A lone tryptophan sits among leucines and basic residues on the first helix of the target, a response regulator receiver protein. This helix and the loops near it formed the site for a minibinder of 76 residues.

The target sequence was: MCETSRKKWLLEKLTALIEQKPLEKILIIDDDPTARYLLKTLLLNKGHTIVEATSGEEGIRKVYEEKPQLIFLDIVMPNLNGFQVIEYLKSDPATKDIPVVINTSKILEQSEKEYLESRALTIIAKYYSSTDMMNNIIDETLRKVCL

The starting binder sequence was: PPTPEERAENQAILRLMRRARRMLRRMAARHRRQGASGEEREQLARMTRQYRYLLRIAIASEELPEEIRRQLRALQ

Predicted starting complex, target first:
């Protein structure tokens, strides 16, 4: 967990920008193009580099290729679903420390929620969030990981 | 009243924001004079969006004195 004051956070980000360090990459794994577009738009307005994956398989591949600092992961995907993706990522020392945010419309049973909460940074319910609420949740999430 | 350390932080934020702005302006001018690849244009666009976001956050930060925030608003 990252606990940095707003002023120190600004100094770090400005220094990185001036030094032209690569911008932090955020990966979105979701097979629904509308969902990816909405989330991407919210994140782009904050100046992050966005990488998209349209399947669980592509998502895992891009984790290794792009080495993102944060992953947004949907649960409901054909073939390799979000439960399988997060289990895979958390089982590999090379990827287990990358924060994962579950961003899904699936109504989770209690056992599913407990499983995900033990592995993910947070769970965002697409269905219940307005654009303003989603933006606030994303801002808080980014702050937790110093992004 | 702010401590000396707090004043130094406030001034550092303003100084770095101005420096970043100048850097981005010089990069944009270079692209106009010499042209730029698609990758170079995308990089400048991403850096410019990051700068604008950081500037917006700084202007809204209650931790910064109004004098500093007024000077930051002038960079918009």
């Amino acid at each position: 967990m990252c606990e940095t004051s707003r002023k120190k956070w600004l100094l770090e980000k400005l220094t990185a920008l001036i030094e032209q360090k690569p911008l932090e990459k955020i990966l979105i794994i979701d097979d629904d193009p509308t969902a990816r577009y909405l989330l991407k738009t919210l994140l782009l307005n904050k100046g992050h580099t966005i990488v998209e994956a349209t399947s669980g398989e592509e998502g895992i591949r891009k984790v290794y290729e792009e080495k993102p600092q944060l992953i947004f992961l949907d649960i409901v995907m054909p073939n390799l679903n979000g439960f399988q993706v997060i289990e895979y990522l958390k089982s590999d020392p090379a990827t287990k420390d990358i924060p994962v945010v579950i961003n899904t419309s699936k109504i989770l049973e209690q056992s599913e929620k407990e499983y995900l909460e033990s592995r993910a940074l947070t769970i965002i319910a697409k269905y219940y969030s307005s654009t303003d609420m989603m933006n606030n949740i994303i801002d808080e999430t980014l702050r937790k990981v110093c992004l | 009243p702010p401590t000396p350390e707090e004043r130094a932080e406030n001034q550092a934020i303003l100084r770095l924001m101005r420096r970043a702005r100048r850097m981005l302006r010089r990069m944009a001018a270079r692209h106009r004079r010499q042209g730029a690849s698609g990758e170079e244009r995308e990089q400048l666009a991403r850096m410019t969006r990051q700068y604008r976001y950081l500037l917006r956050i700084a202007i809204a930060s209650e931790e910064l004195p109004e004098e500093i925030r007024r000077q930051l608003r002038a960079l918009q």

All structures and changes in binding described here were computed, and none was measured. The binder's first helix lay along target Lys7, Leu10, Leu11, Leu14 and Ile18, while its second covered Trp9 and Leu17 and reached Lys46. Each candidate was made from the best design so far, called the template, and compared with it.

The first candidate, A12F, ranked about the same as the starting design. Binder Ala12, on the first helix, had only grazed target Leu11, whereas phenylalanine rested against it. Binder Ile13 meanwhile lost touch with target Leu10, so one hydrophobic contact may simply have replaced another.

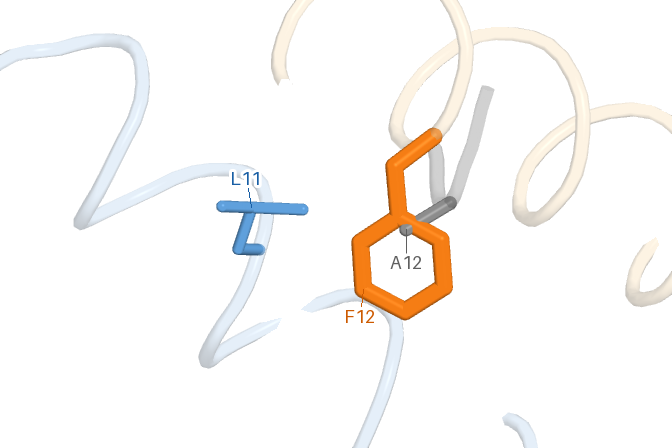
A12F is shown beside target Leu11, with the old side chain in gray, the new one in orange and the target residue in blue. Dashes in these pictures mark polar contacts in a single prediction; the text follows the consensus of the predictions, so the two can differ.

A20F+Y53W also left the ranking essentially unchanged. On the binder's first helix, Phe20 added target Leu17 to alanine's contact with Ile18. On the second, Trp53 kept tyrosine's contact with target Lys46, reached Trp9 and Leu142, and hydrogen-bonded to Asp139. Losses elsewhere may have offset these gains, since binder Met47 and Tyr51 both came away from target Leu17.

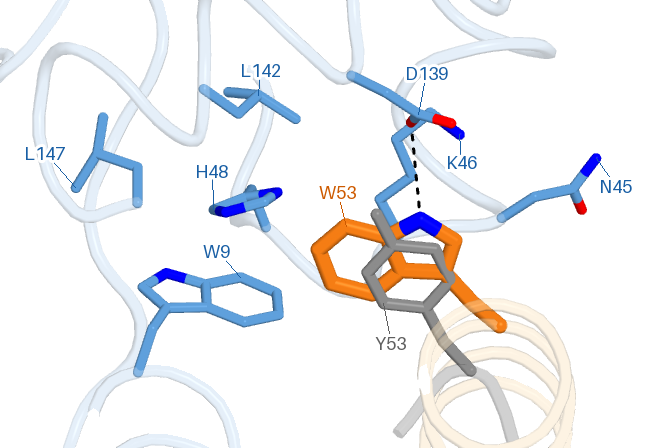
Y53W is shown with target Trp9, Asn45, Lys46, His48, Asp139, Leu142 and Leu147.

N10K+A20L was a poorer predicted binder. Binder Asn10 had hydrogen-bonded to target Lys7, and its replacement brought two positive charges together. Binder Leu20 spread from target Ile18 onto Leu14 and Leu17, but binder Met23 and Tyr51 lost contacts on that patch. Repulsion was a plausible cause, although neither mutation was tested alone.

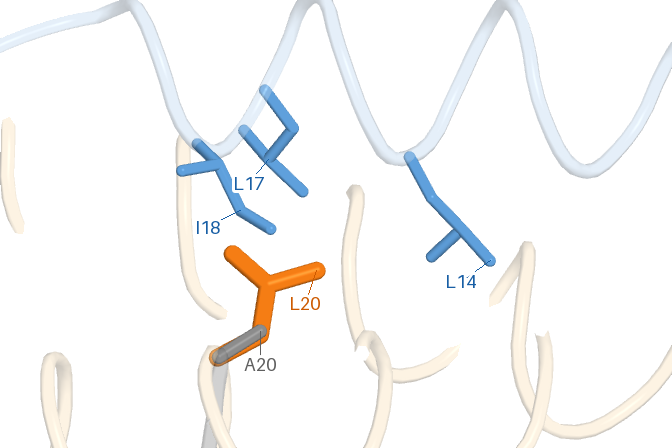
A20L is shown with target Leu14, Leu17 and Ile18, the old binder overlaid on the new pose.

With E9S+I57S, the design ranked level with the template. Binder Glu9 had formed a salt bridge with target Lys7, and serine still offered it a hydrogen bond. On the second helix, Ile57 had touched target Arg6, Trp9 and Leu10, of which serine retained only Trp9. New contacts from binder loop residue Glu63 to target Arg6 may have compensated.

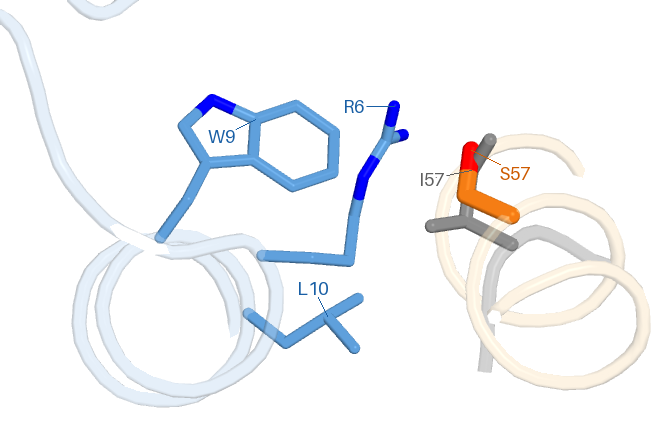
I57S is shown beside target Arg6, Trp9 and Leu10.

I13L+M17E was neither a better nor a poorer predicted binder. On the first helix, Leu13 kept isoleucine's contacts with target Leu10 and Leu11 but lost Lys7, and Glu17 only brushed target Leu14, where methionine had packed. A carboxylate is a poor partner for leucine, but added contacts, including binder Leu16 against target Leu11, perhaps absorbed the cost.

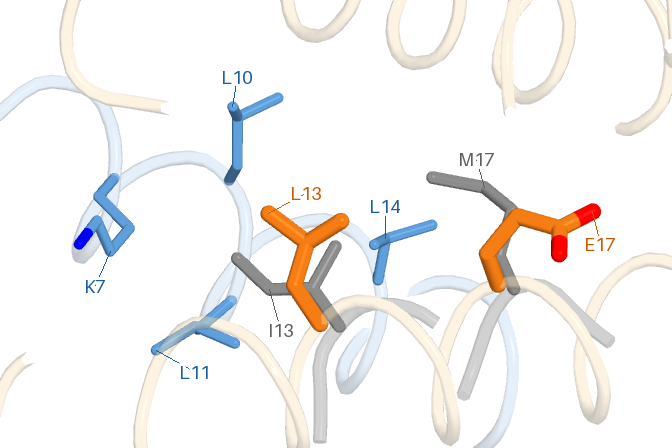
I13L+M17E is shown with target Lys7, Leu10, Leu11 and Leu14.

A12Y made no appreciable difference to the ranking. Like phenylalanine, tyrosine settled against target Leu11, which alanine had scarcely reached, while binder Ile13 and Ile57 both lost target Leu10. An aromatic ring here again seemed to redistribute packing without improving it.

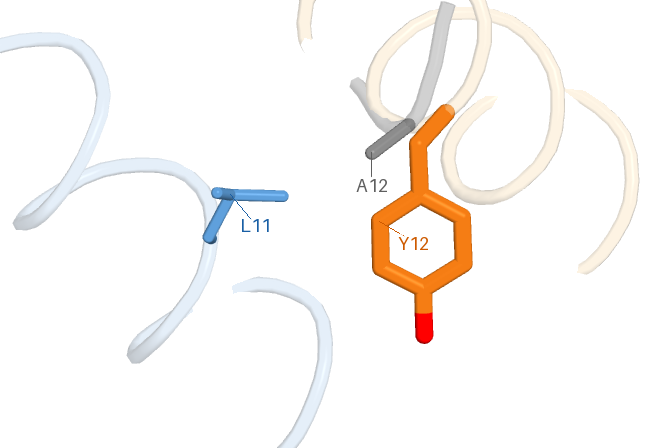
A12Y is shown next to target Leu11.

A20W ranked worse. Tryptophan extended alanine's contact with target Ile18 to Leu17, but binder Met47 lost target Leu17 and Gln20, and binder Tyr51 lost Leu17. Every enlargement of position 20 had cost that Tyr51 contact, which suggested competition for surface already covered by the second helix. Phenylalanine had been tolerated alongside Y53W, but the larger indole probably crowded its neighbours too much.

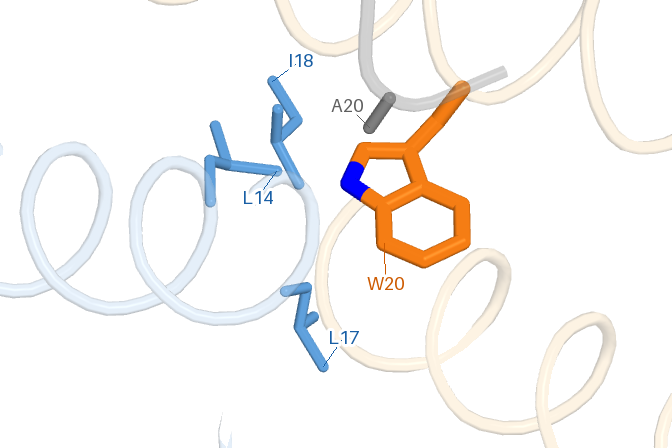
A20W is shown with target Leu14, Leu17 and Ile18.

R19W+I57V ranked on a par with the template. Binder Trp19 lay against target Ile18 as arginine had, and Val57 preserved isoleucine's contacts with target Arg6, Trp9 and Leu10. The binder shifted, gaining a salt bridge from its Arg30 to target Glu24 while its Arg46 and Tyr53 parted from target Leu23 and Lys46, respectively. The exchanges appeared to balance.

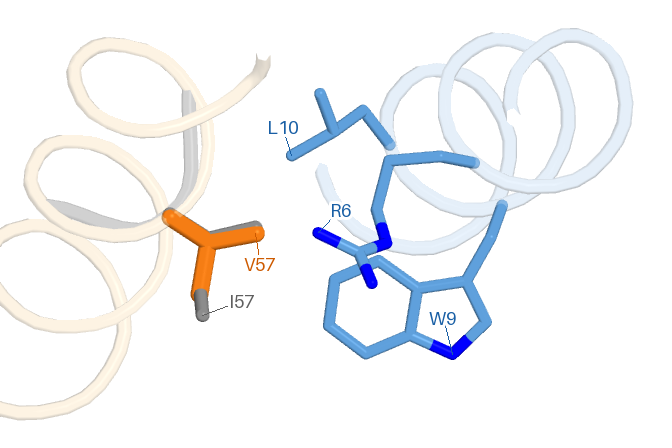
I57V is shown with target Arg6, Trp9 and Leu10, the old binder overlaid on the new pose.

R56H+A58I was a comparable predicted binder, so the starting design remained the template. Neither arginine nor histidine at position 56 of the second helix engaged the target steadily, and Ile58 touched target Leu10 just as alanine had. Target Lys7 lost its salt bridge to binder Glu9 and its backbone hydrogen bond to binder Glu63, with no evident penalty.

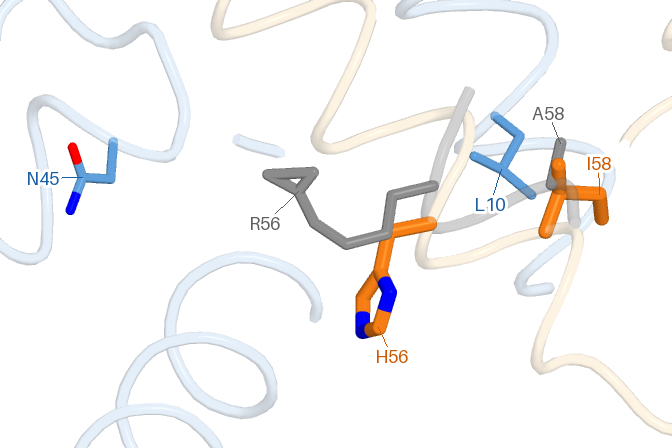
R56H+A58I is shown with target Leu10 and Asn45.

Y53R ranked better and became the template. Binder Tyr53 had rested on target Lys46. Arginine kept that contact, lay against Trp9 and hydrogen-bonded to the backbone of Leu147, the target's last residue. Its long, flexible side chain ends in a positively charged donor group well suited to backbone oxygens. Because tryptophan had also reached Trp9 without a net gain, albeit alongside A20F, this polar reach was the likelier advantage.

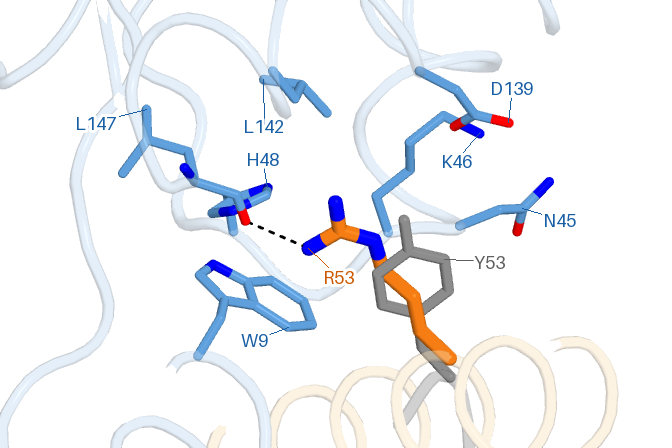
Y53R is shown with target Trp9, Asn45, Lys46, His48, Asp139, Leu142 and Leu147.

Against this template, A12Y+R46E ranked worse. Binder Tyr12 again made fuller contact with target Leu11 than alanine had. On the second helix, Arg46 had leaned on target Leu23, whereas the shorter, oppositely charged glutamate found no stable partner. Binder Arg49 also lost a hydrogen bond to the backbone of target Leu44, and binder Arg53 left Trp9. Since A12Y alone had been neutral on the earlier template, R46E was the more probable cause.

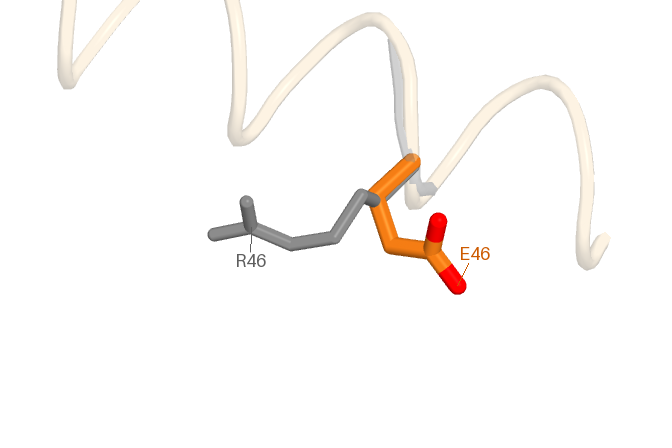
R46E is shown with the old binder overlaid on the new pose and no target residue near enough to draw.

L16E+L54E was a far poorer predicted binder. Binder Leu16 had covered target Leu14 and Ile18 from the first helix, and Leu54 had nestled among target Trp9, Leu10, Lys13 and Leu14 from the second. The candidate could not be placed reliably on the target, so its contacts were unknown. Burying charges against this largely nonpolar surface was presumably too costly, though the share of each mutation could not be separated.

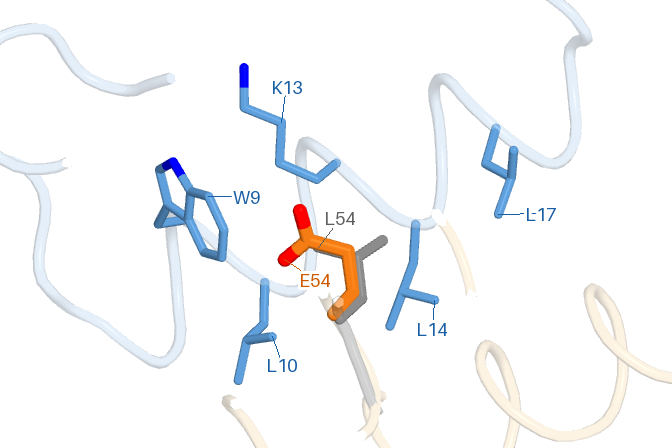
L54E is shown with target Trp9, Leu10, Lys13, Leu14 and Leu17, the candidate overlaid on the template's pose.

The single mutation I13F ranked worse. Binder Ile13 had touched target Lys7, Leu10 and Leu11, and phenylalanine exchanged Lys7 for Leu14. Binder Glu9 and Glu63 also lost their packing against Lys7. As leucine had been tolerated here, the site seemed to accommodate a branched aliphatic side chain more readily than a bulky ring.

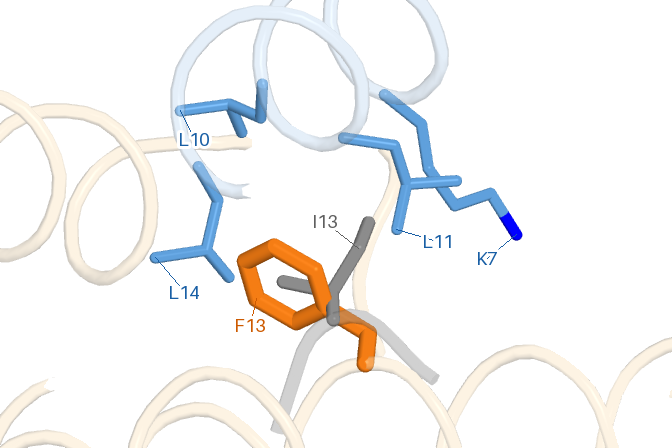
I13F is shown with target Lys7, Leu10, Leu11 and Leu14.

R49Q+L54N gave a poorer predicted binder. Glutamine at binder position 49 lost arginine's hydrogen bond to the backbone of target Leu44, and Asn54 merely skimmed target Trp9, Leu10, Lys13 and Leu14, against which leucine had packed. The binder also shifted. Both polar replacements of Leu54 had thus accompanied a decline, consistent with a need for hydrophobic packing there, although neither was made alone.

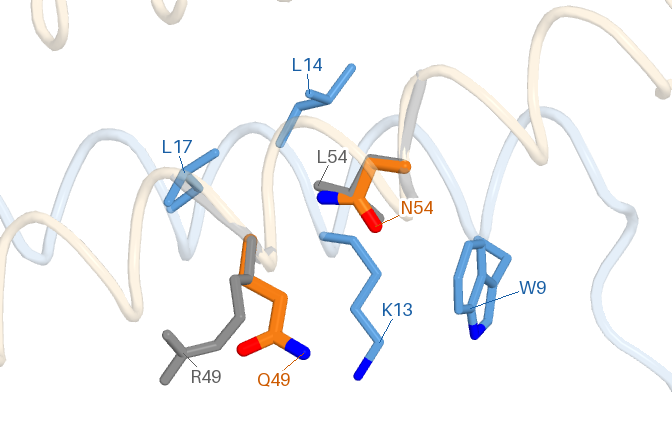
R49Q+L54N is shown with target Trp9, Lys13, Leu14 and Leu17, the old binder overlaid on the new pose.

P1N+A12E ranked better, and both mutations were carried forward. Neither proline nor asparagine at the binder's amino terminus made lasting contact with the target. Binder Glu12 rested on target Leu11, which alanine had only grazed, but the aromatic replacements had done so without benefit, so the contacts did not explain the gain. An extra negative charge may have suited the lysine-rich target helix, or the new terminus may have contributed indirectly.

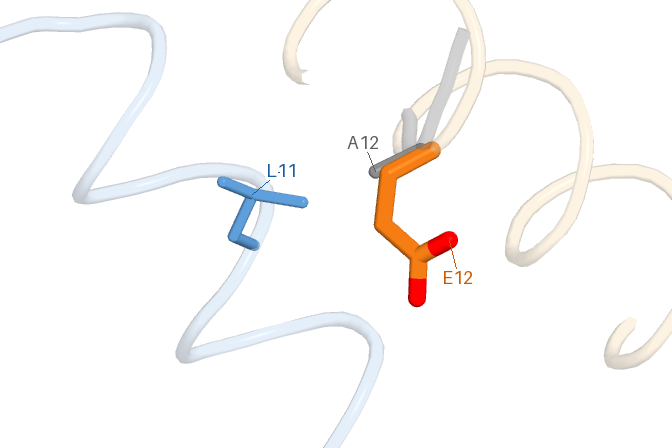
A12E is shown beside target Leu11.

M17F+Q50L was a better predicted binder than the updated template and was retained. Binder Phe17 kept methionine's contact with target Leu14, offering it a broad nonpolar face. On the second helix, Gln50 had loosely approached target Lys13, Leu17, Leu23, Lys46 and Gly47, whereas leucine settled against Gly47. Nearby, binder Arg49 gained contact with target Asn45, and binder Arg53 hydrogen-bonded to the backbone of target Lys46. Closer seating against this loop could explain the gain, but neither mutation was isolated.

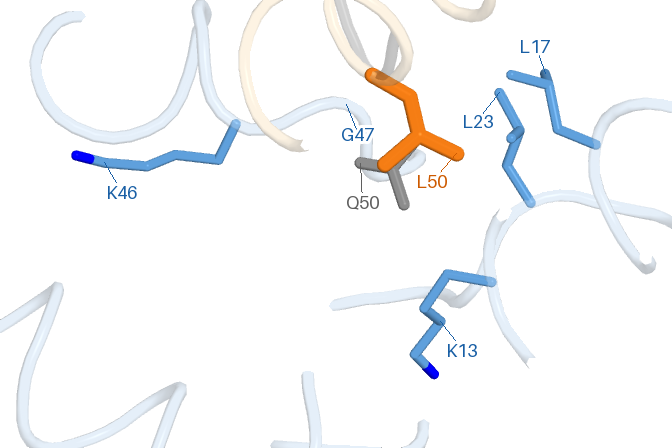
Q50L is shown with target Lys13, Leu17, Leu23, Lys46 and Gly47.

The best design overall therefore carried P1N+A12E+M17F+Q50L+Y53R. It ranked far better than the starting design, and its interface was predicted with confidence.

Its sequence was: NPTPEERAENQEILRLFRRARRMLRRMAARHRRQGASGEEREQLARMTRLYRRLLRIAIASEELPEEIRRQLRALQ

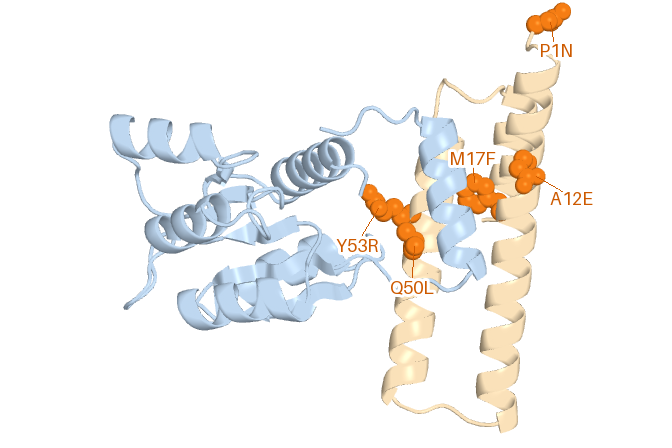
The whole final complex is shown with the target in pale blue, the binder in pale orange and the side chains that differ from the start as orange spheres.

Taken together, the predictions favored a binder that covered the target's first helix with nonpolar side chains and met the neighbouring loops with long polar ones. At the centre were binder Leu54, against target Trp9, Leu10, Lys13 and Leu14, and binder Leu16, against Leu11, Leu14 and Ile18. Around them, the preferred binder had an aliphatic residue at position 13, a small one at 20, and Phe17 and Leu50, which were supported only as a pair. Arginine at 53 was the one improvement shown in isolation, and in the final design it bonded to the backbone of target Lys46 and Leu147. Binder Arg46 and Arg49 also held the loops, while Glu9, Asn10 and Glu63 surrounded target Lys7, and Glu12, introduced with Asn1, lay on target Leu11.

The predictions disfavored candidates with charged or polar replacements for the central leucines, phenylalanine at 13 or tryptophan at 20. Evidence from paired mutations also argued against a positive charge facing target Lys7 and against removing binder Arg46 or Arg49. Larger side chains often brought no predicted benefit when their new contacts came at the expense of those their neighbours already made.